# Tuning a nanobody against a ribosomal subunit interface protein

The target is a ribosomal subunit interface protein from Mycoplasmatota, and the sequence used here may be just one domain of it.

Target sequence: MTSHFETKLAKIMRFDMIDHDNIKAEVVKYEKEDCYTVRLNVSIIKGSVIRSEASAKDVLTAINEVIEKCLDQIRRVKTKHSVKKPNHN

Starting nanobody: ELQLVESGGGLVQAGGSLTVSCAASGFTFSDYGLGWSRQAPGKERELVAYISRSGSTPYEDTVKGRFTISRDNAKNTLYLQMNSLKPEDTAMYYCARYGFFENARNYWGQGTQVTVSG

Computed backbone of the complex, before any changes:
């Protein structure tokens, strides 16, 4: 489990806008529901914390999902750094 | 006790090369992802290169293609080979051991100074 997580985490470690000293993960097994929940908190340098969570019966699946959710949020923050006009909606 | 001891820093001309090393003790070296971070005066510490337990090696964009991180699990040693050095690479370079789970801590050595002139 830890080795799989660290291999997948390498995808996140490539982004220079995140605070690499402030990445925290939690894995919780819910015995009653027979599932795993994985939470991943990644701080943005001079920004907010990206909080991602995924649940699945298989812990490797939950890890894969939480990493992809986190990557999607990182990419969105990265694109928001471009110049934007106010939303008139 | 956990120790990370960097060495190999020095003064080098722009365009030159340098390898820094990190000797690790007090933990099972092969069980952790490791990295090199750097801190220039007046700036925050930033990750330069990371190497996972499985050998995955992400790099910061500005060093990609110039720097190579590697590990020797038999010698408990982490390396950073730096080529085509630029004045902007001048910084204190820190060896880091990362812990990502709630009860884990990140650890850094005392650092080794790399100064690129020219």
């Amino acid at each position: 489990m830890t080795s799989h997580f660290e291999t997948k985490l390498a995808k996140i470690m490539r982004f220079d806008m995140i605070d690499h000293d402030n990445i925290k993960a939690e894995v919780v097994k819910y015995e009653k529901e027979d599932c795993y929940t994985v939470r991943l908190n990644v701080s943005i340098i001079k920004g907010s914390v990206i909080r991602s969570e995924a649940s699945a019966k298989d812990v490797l699946t939950a890890i894969n999902e939480v990493i992809e959710k986190c990557l999607d949020q990182i990419r969105r923050v990265k694109t928001k750094h471009s110049v934007k006009k106010p939303n008139h909606n | 006790e956990l120790q990370l001891v960097e060495s190999g820093g020095g003064l080098v001309q722009a365009g030159g090369s340098l390898t820094v090393s990190c000797a690790a003790s007090g933990f099972t070296f092969s069980d952790y992802g490791l990295g090199w971070s750097r801190q220039a005066p007046g700036k925050e510490r930033e990750l330069v290169a990371y190497i996972s337990r499985s050998g995955s090696t992400p790099y910061e964009d500005t060093v990609k293609g110039r720097f190579t991180i590697s590990r020797d699990n038999a010698k408990n040693t982490l390396y950073l080979q730096m080529n085509s050095l630029k004045p902007e690479d001048t910084a204190m370079y820190y060896c880091a051991r990362y812990g990502f789970f709630e009860n884990a801590r990140n650890y850094w050595g005392q650092g080794t100074q790399v100064t690129v002139s020219g």

The site lies near the target's N terminus. It takes in a helical face running from T2 to R14, a loop carrying H20 and D21, and a strand from I23 to V27. Residues are numbered sequentially along each chain, with no antibody numbering scheme.

Every structure here is predicted, and every effect on binding is a computed judgment of the modelled interface rather than a measurement. Each mutant is built from and compared with the current lead, which at first is the starting nanobody.

## Y50→H

Y50 sits in the binder's CDR2, and its contacts are unknown because the starting nanobody cannot be placed reliably on the target. Histidine here is expected to hurt binding, and the change is dropped. The mutant's placement is also uncertain, so no contact explains the result.

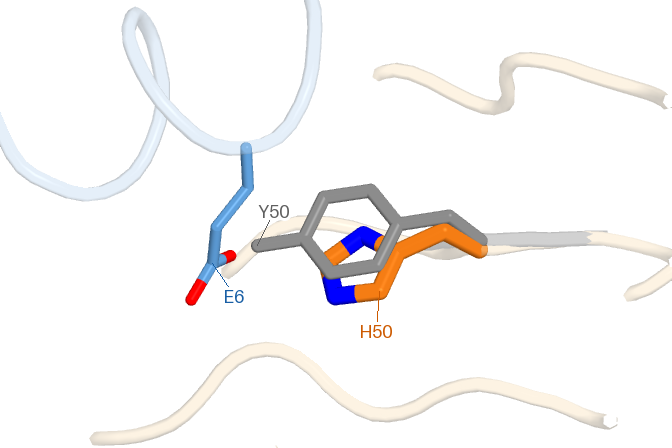
Y50→H near target E6, with the old binder laid onto the new pose; close-ups show the old side chain in gray, the new one in orange and target residues in blue. Dashes in these pictures mark polar contacts in a single prediction; only those that persist from model to model count as bonds in the text.

## G33→A

This change adds a methyl group to G33 in CDR1, whose contacts are likewise unknown. The mutant scores above the start and becomes the current lead. It now has a well-defined pose, with A33 resting against E6 on the target helix. The methyl may fill a small gap, or it may steady CDR1, since alanine allows the backbone less freedom than glycine.

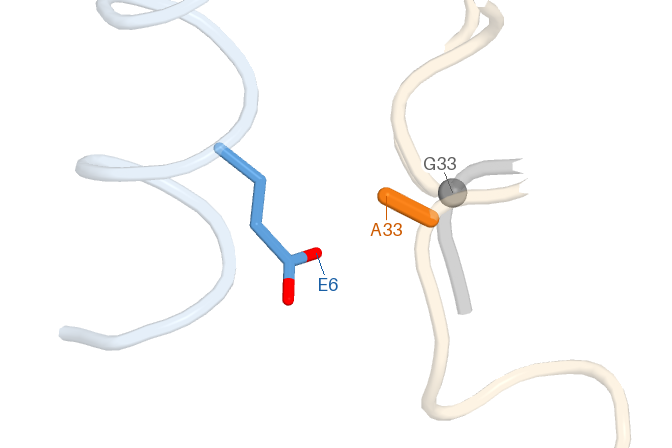
G33→A beside target E6.

## A104→G

In CDR3, A104 makes a backbone hydrogen bond to target K24. With glycine in its place, predicted binding is improved, and the current lead now carries both G33→A and A104→G.

G104 only grazes target D21, I23 and K24, and the binder's F100 loses its contact with target F5. The contacts therefore do not explain the gain. Perhaps glycine lets the loop take a less strained shape.

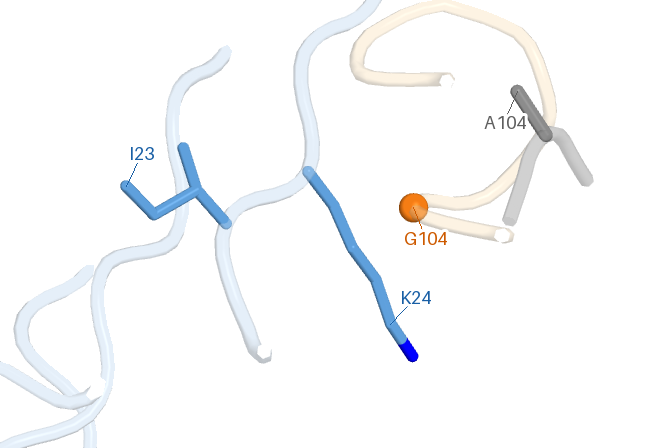
A104→G near target I23 and K24, with the old binder laid onto the new pose.

## R53→G and F101→P

R53 in CDR2 forms a salt bridge with target E6, hydrogen-bonds to T2 and lies against T2 and S3. F101 in CDR3 nestles among target T2, F5 and A25. The double mutant scores far below the current lead and is discarded.

It has no reliable pose. Glycine removes the charged side chain, while proline removes an aromatic ring and constrains the backbone. Either could be responsible.

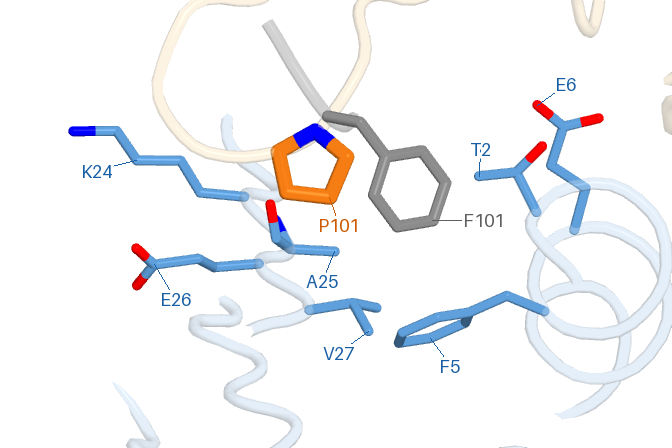
F101→P laid onto the earlier design's pose, among target T2, F5, E6 and K24 to V27.

## Y98→L

Y98 in CDR3 leans on target M13. Changing it to leucine sharply reduces predicted binding, so tyrosine stays. The mutant no longer settles into a clear position on the target. Leucine is hydrophobic enough to suit a methionine, which suggests that the missing feature is the flat ring, perhaps as a support for CDR3.

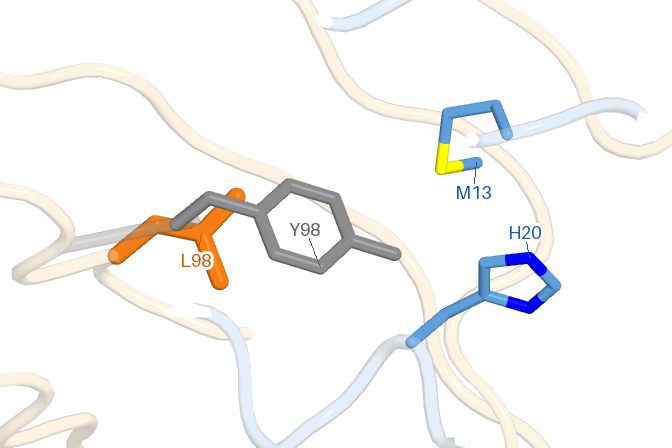
Y98→L with target M13 and H20.

## Y50→I

In the current lead, Y50 hydrogen-bonds to the backbone of target E6 and covers A10 and M13. Isoleucine leaves predicted binding essentially unchanged, and the lead keeps its tyrosine.

I50 cannot make the hydrogen bond but still reaches A10 and M13. Nearby, binder S52 gains a hydrogen bond to target S3, binder R53 trades its bond to T2 for a backbone bond to E6, and framework residue L47 leaves target H20. The retained hydrophobic contact and the new bonds may together offset the losses.

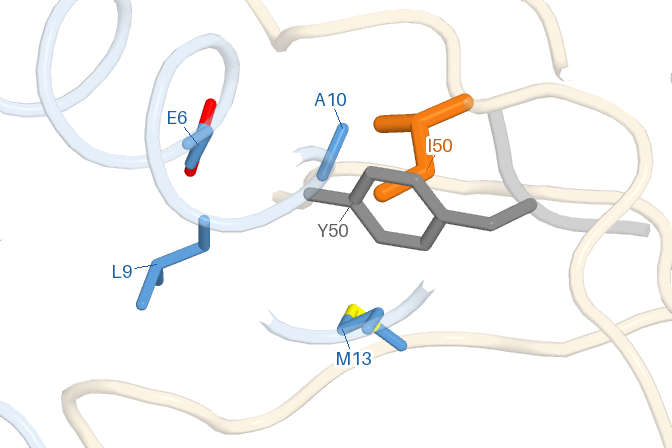
Y50→I facing target E6, L9, A10 and M13.

## N103→D and G104→F

These CDR3 neighbours sit at the edge of the interface, where N103 brushes target K24 and G104 skims D21, I23 and K24. Together the changes are expected to hurt badly, and neither is kept.

D103 finds no stable partner, while F104 lies against K24. Other contacts appear, including a salt bridge from binder E44 to target K46, but the hydrogen bonds from binder R53 to target T2 and from binder N106 to the target's D21 backbone disappear. The bulky ring may displace the loop, although this pair cannot separate the two effects.

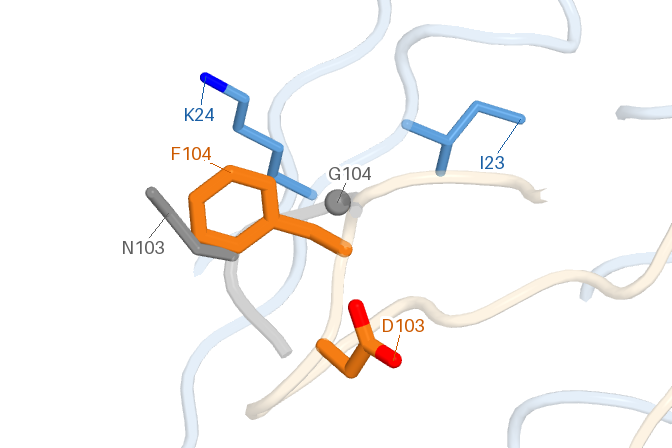
N103→D and G104→F beside target I23 and K24.

## S52→Y and F100→Y

S52 in CDR2 touches target E6. F100 in CDR3 sits between helix and strand, contacting target E6, L9, M13 and I23 while its backbone hydrogen-bonds to that of A25. With tyrosine at both positions, the mutant scores far below the current lead and is set aside.

No dependable pose emerges. A large ring may not fit at position 52, or a hydroxyl at 100 may be costly to bury among mostly nonpolar residues.

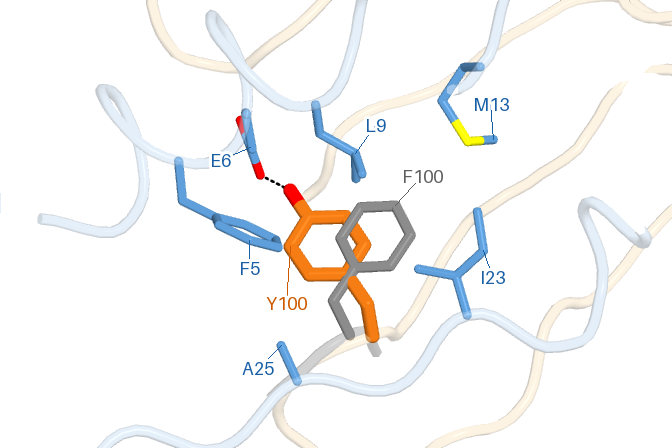
F100→Y among target F5, E6, L9, M13, I23 and A25.

## G104→M

G104, in only glancing contact with target D21, I23 and K24, receives a long, flexible side chain. Predicted binding is reduced, and glycine stays. M104 hardly reaches K24, although binder F100 regains target F5. As alanine also scores below glycine, this position probably benefits more from backbone freedom than from a side chain.

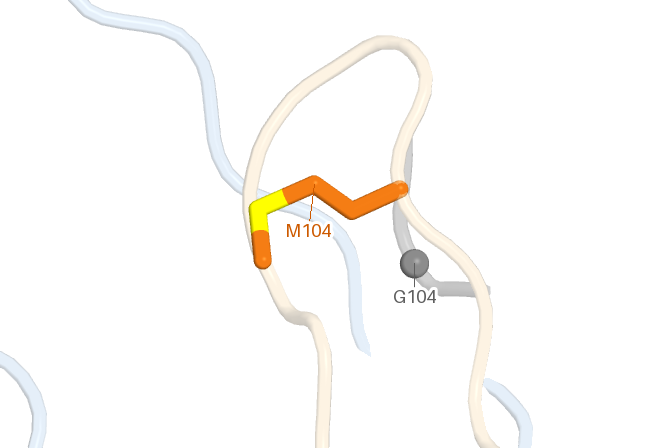
G104→M with the old binder laid onto the new pose and no target residue near enough to draw.

## P58→K

P58 in CDR2 rests against target A10 and R14. Lysine here is expected to hurt and is not carried forward. K58 keeps the A10 contact but loses R14, and binder E60 ends up near the similarly charged target D16. Repulsion between lysine and arginine is a plausible cause, as is the loss of proline's rigidity.

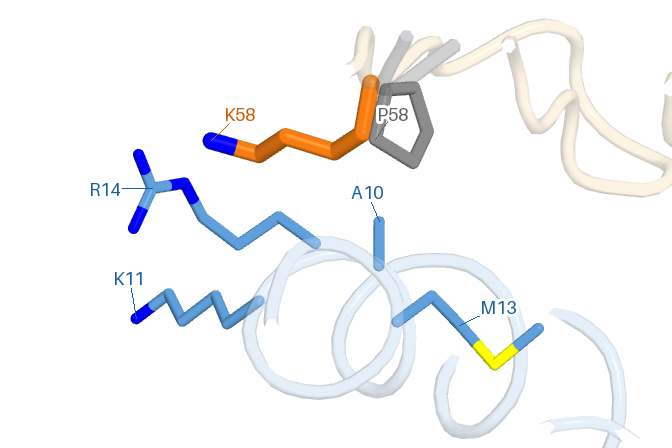
P58→K near target A10, K11, M13 and R14.

## Y50→V

Valine replaces the tyrosine that bonds to the target's E6 backbone and covers A10 and M13. Predicted binding falls steeply, so the current lead stands.

V50 makes only faint contact with A10. The interface rearranges, gaining a salt bridge from binder D61 to target R14 while binder L47 loses target H20. Valine is just one carbon smaller than the tolerated isoleucine, which suggests that reaching M13 matters.

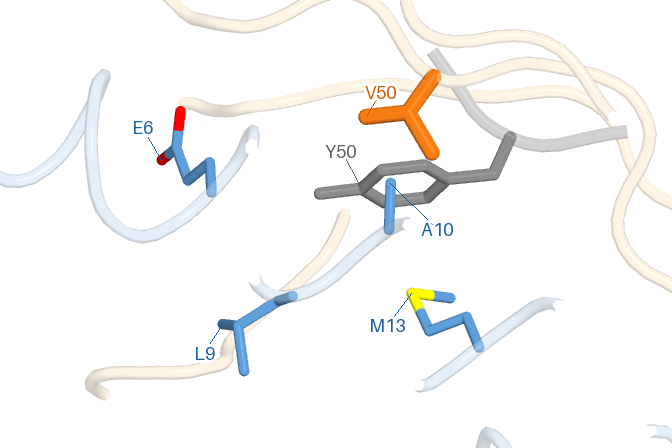
Y50→V facing target E6, L9, A10 and M13.

## Y50→M and F100→D

This mutant alters both Y50, on the target helix, and F100, which contacts target E6, L9, M13, I23 and A25. It scores far below the current lead and is dropped.

The nanobody can no longer be placed with confidence. Burying a charged aspartate in F100's hydrophobic surroundings is a likely penalty, but methionine's share is unknown.

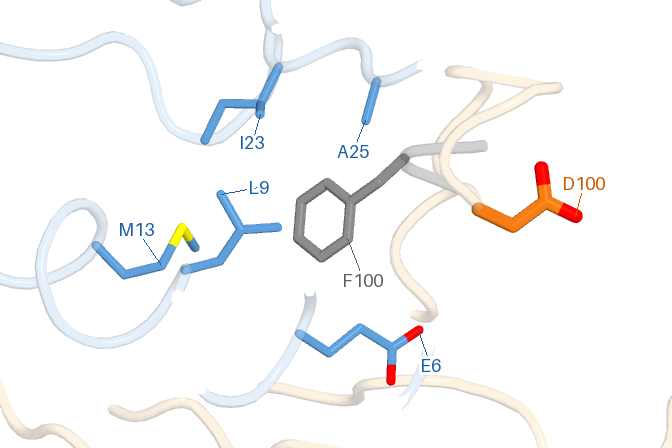
F100→D laid onto the earlier design's pose, with target E6, L9, M13, I23 and A25.

## Y98→F

Phenylalanine removes only the hydroxyl from Y98, which lies against target M13. The mutant scores about level with the current lead, which is retained. F98 keeps the M13 contact. Set beside the leucine result, this suggests that the ring matters and the hydroxyl is dispensable.

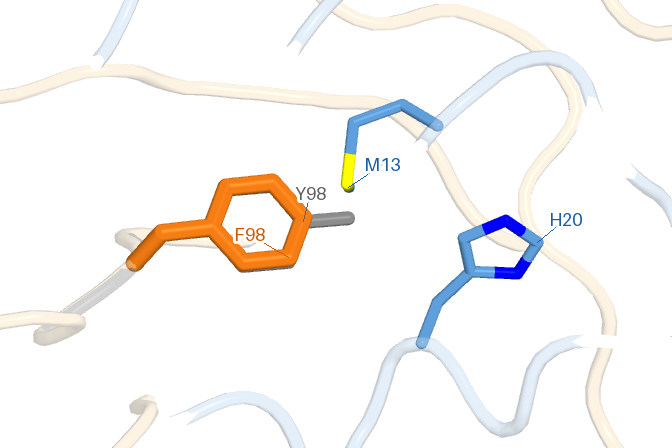
Y98→F with target M13 and H20.

## F101→H

F101 contacts target T2, F5 and A25, and histidine offers a smaller, more polar ring. Predicted binding is reduced, so phenylalanine remains.

H101 keeps those neighbours and even adds a hydrogen bond to the A25 backbone, so lost contacts are not the explanation. The new bond may fail to repay the cost of stripping water from a polar ring.

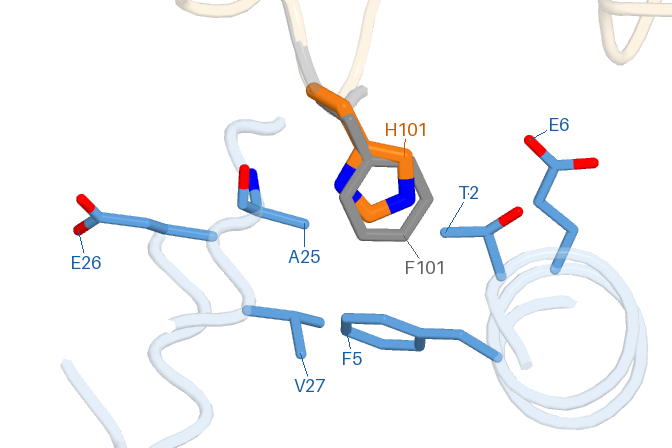
F101→H among target T2, F5, E6, A25, E26 and V27.

## Y50→F and G104→A

One change removes the hydroxyl from Y50, which bonds to the target's E6 backbone and covers A10 and M13. The other restores alanine at the lightly engaged position 104. The pair is expected to hurt and is not adopted.

F50 holds only M13, and A104 recovers its backbone bond to target K24. Binder R53 loses its bond to target T2 and its salt bridge with E6, though it meets E6 in other ways. Alanine has already scored below glycine at 104, so the loss cannot be pinned on the missing hydroxyl.

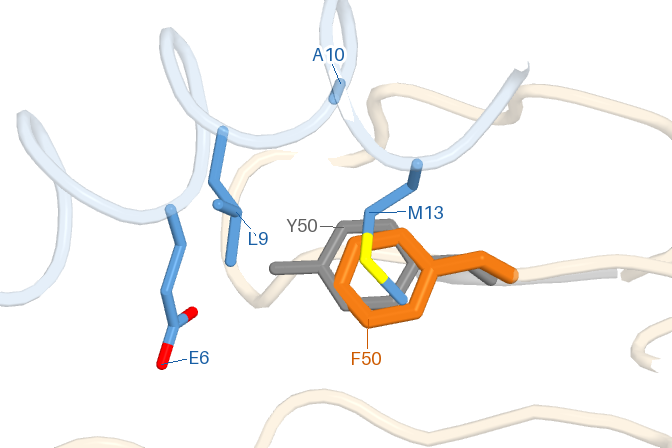
Y50→F facing target E6, L9, A10 and M13.

## R53→S and N103→D

R53 engages target T2 and S3 and pairs with the charge of E6, whereas N103 only brushes target K24. This mutant scores above the current lead and takes its place.

S53 hydrogen-bonds to E6 through both backbone and side chain, and D103 forms a salt bridge with K24. In CDR3, F100 gains target F5 and F101 gains M1 and E26, while Y98 leaves M13. The compact serine and the new charge pair may both contribute, but neither is tested alone. D103 makes no such bridge alongside F104, so its role seems to depend on the surrounding residues.

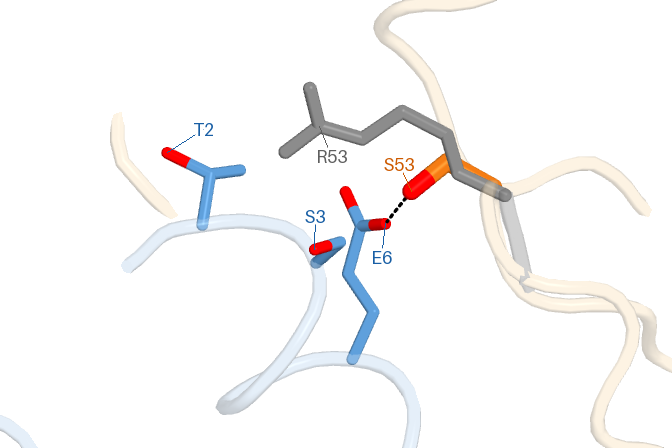
R53→S with target T2, S3 and E6.

## Y50→L

In the new lead, Y50 bonds to the target's E6 backbone and touches M13. Leucine reduces predicted binding, and the change is dropped.

L50 only skims E6 and A10. Binder S52 gains a hydrogen bond to target S3, but F100 and F101 lose target F5 and M1, respectively. Like valine, leucine misses M13. Since isoleucine reaches it, shape may matter as well as size, although that mutant comes from an earlier lead.

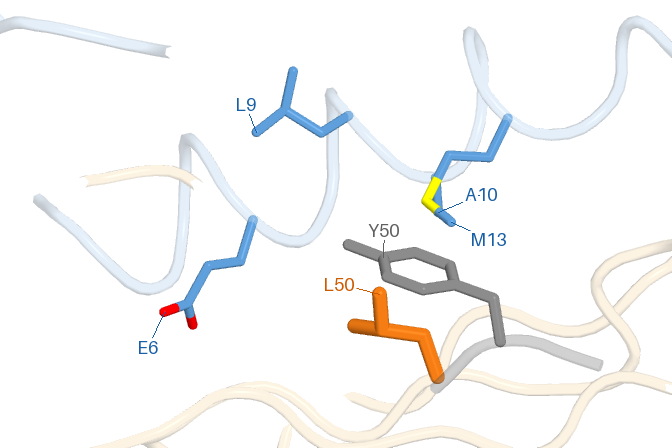
Y50→L facing target E6, L9, A10 and M13.

## The resulting design

The best design carries G33→A, R53→S, N103→D and A104→G. It scores far above the starting nanobody, and its interface is predicted with confidence.

Final sequence: ELQLVESGGGLVQAGGSLTVSCAASGFTFSDYALGWSRQAPGKERELVAYISSSGSTPYEDTVKGRFTISRDNAKNTLYLQMNSLKPEDTAMYYCARYGFFEDGRNYWGQGTQVTVSG

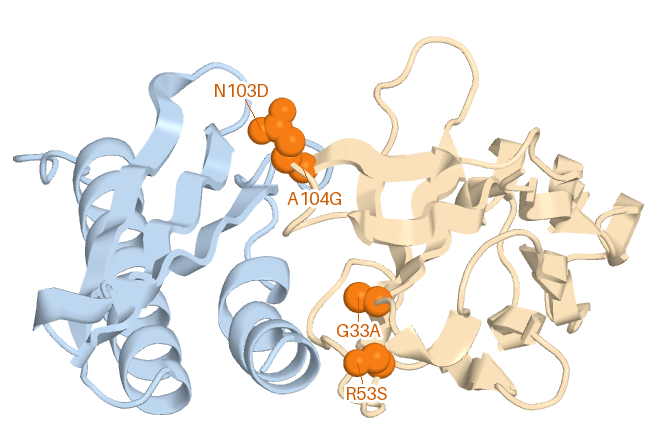
The whole final complex, with the target in pale blue, the binder in pale orange and the side chains that differ from the start as orange spheres.

## What this target wants from a binder

The predictions favor a hydrophobic centre supplied by CDR3. Binder F100 contacts target F5, E6, L9 and I23 and pairs its backbone with A25, while F101 spans the target's N terminus and its strand from A25 to V27. Phenylalanine is the best-supported choice at both. Position 50 favors a side chain that reaches target M13, either tyrosine, which also bonds to the E6 backbone, or isoleucine. Position 98 favors an aromatic ring, possibly for loop support, since its M13 contact is absent from the final model.

Around this centre, the models favor small residues next to target E6, namely A33, S52 and S53, together with an acidic D103 facing target K24. Glycine is preferred at 104, and proline over lysine at 58. The rim is completed by binder S56 on target T7, L47 on H20, and N106 and W108 on D21.

The predictions argue against valine, leucine or histidine at 50, leucine at 98, histidine at 101 and added bulk at 104. More polar residues at 100, proline at 101 and tyrosine at 52 are also suspect, though they appear only in double mutants. An added hydrogen bond or salt bridge does not by itself ensure better predicted binding, so each should be weighed against what shifts elsewhere in the interface.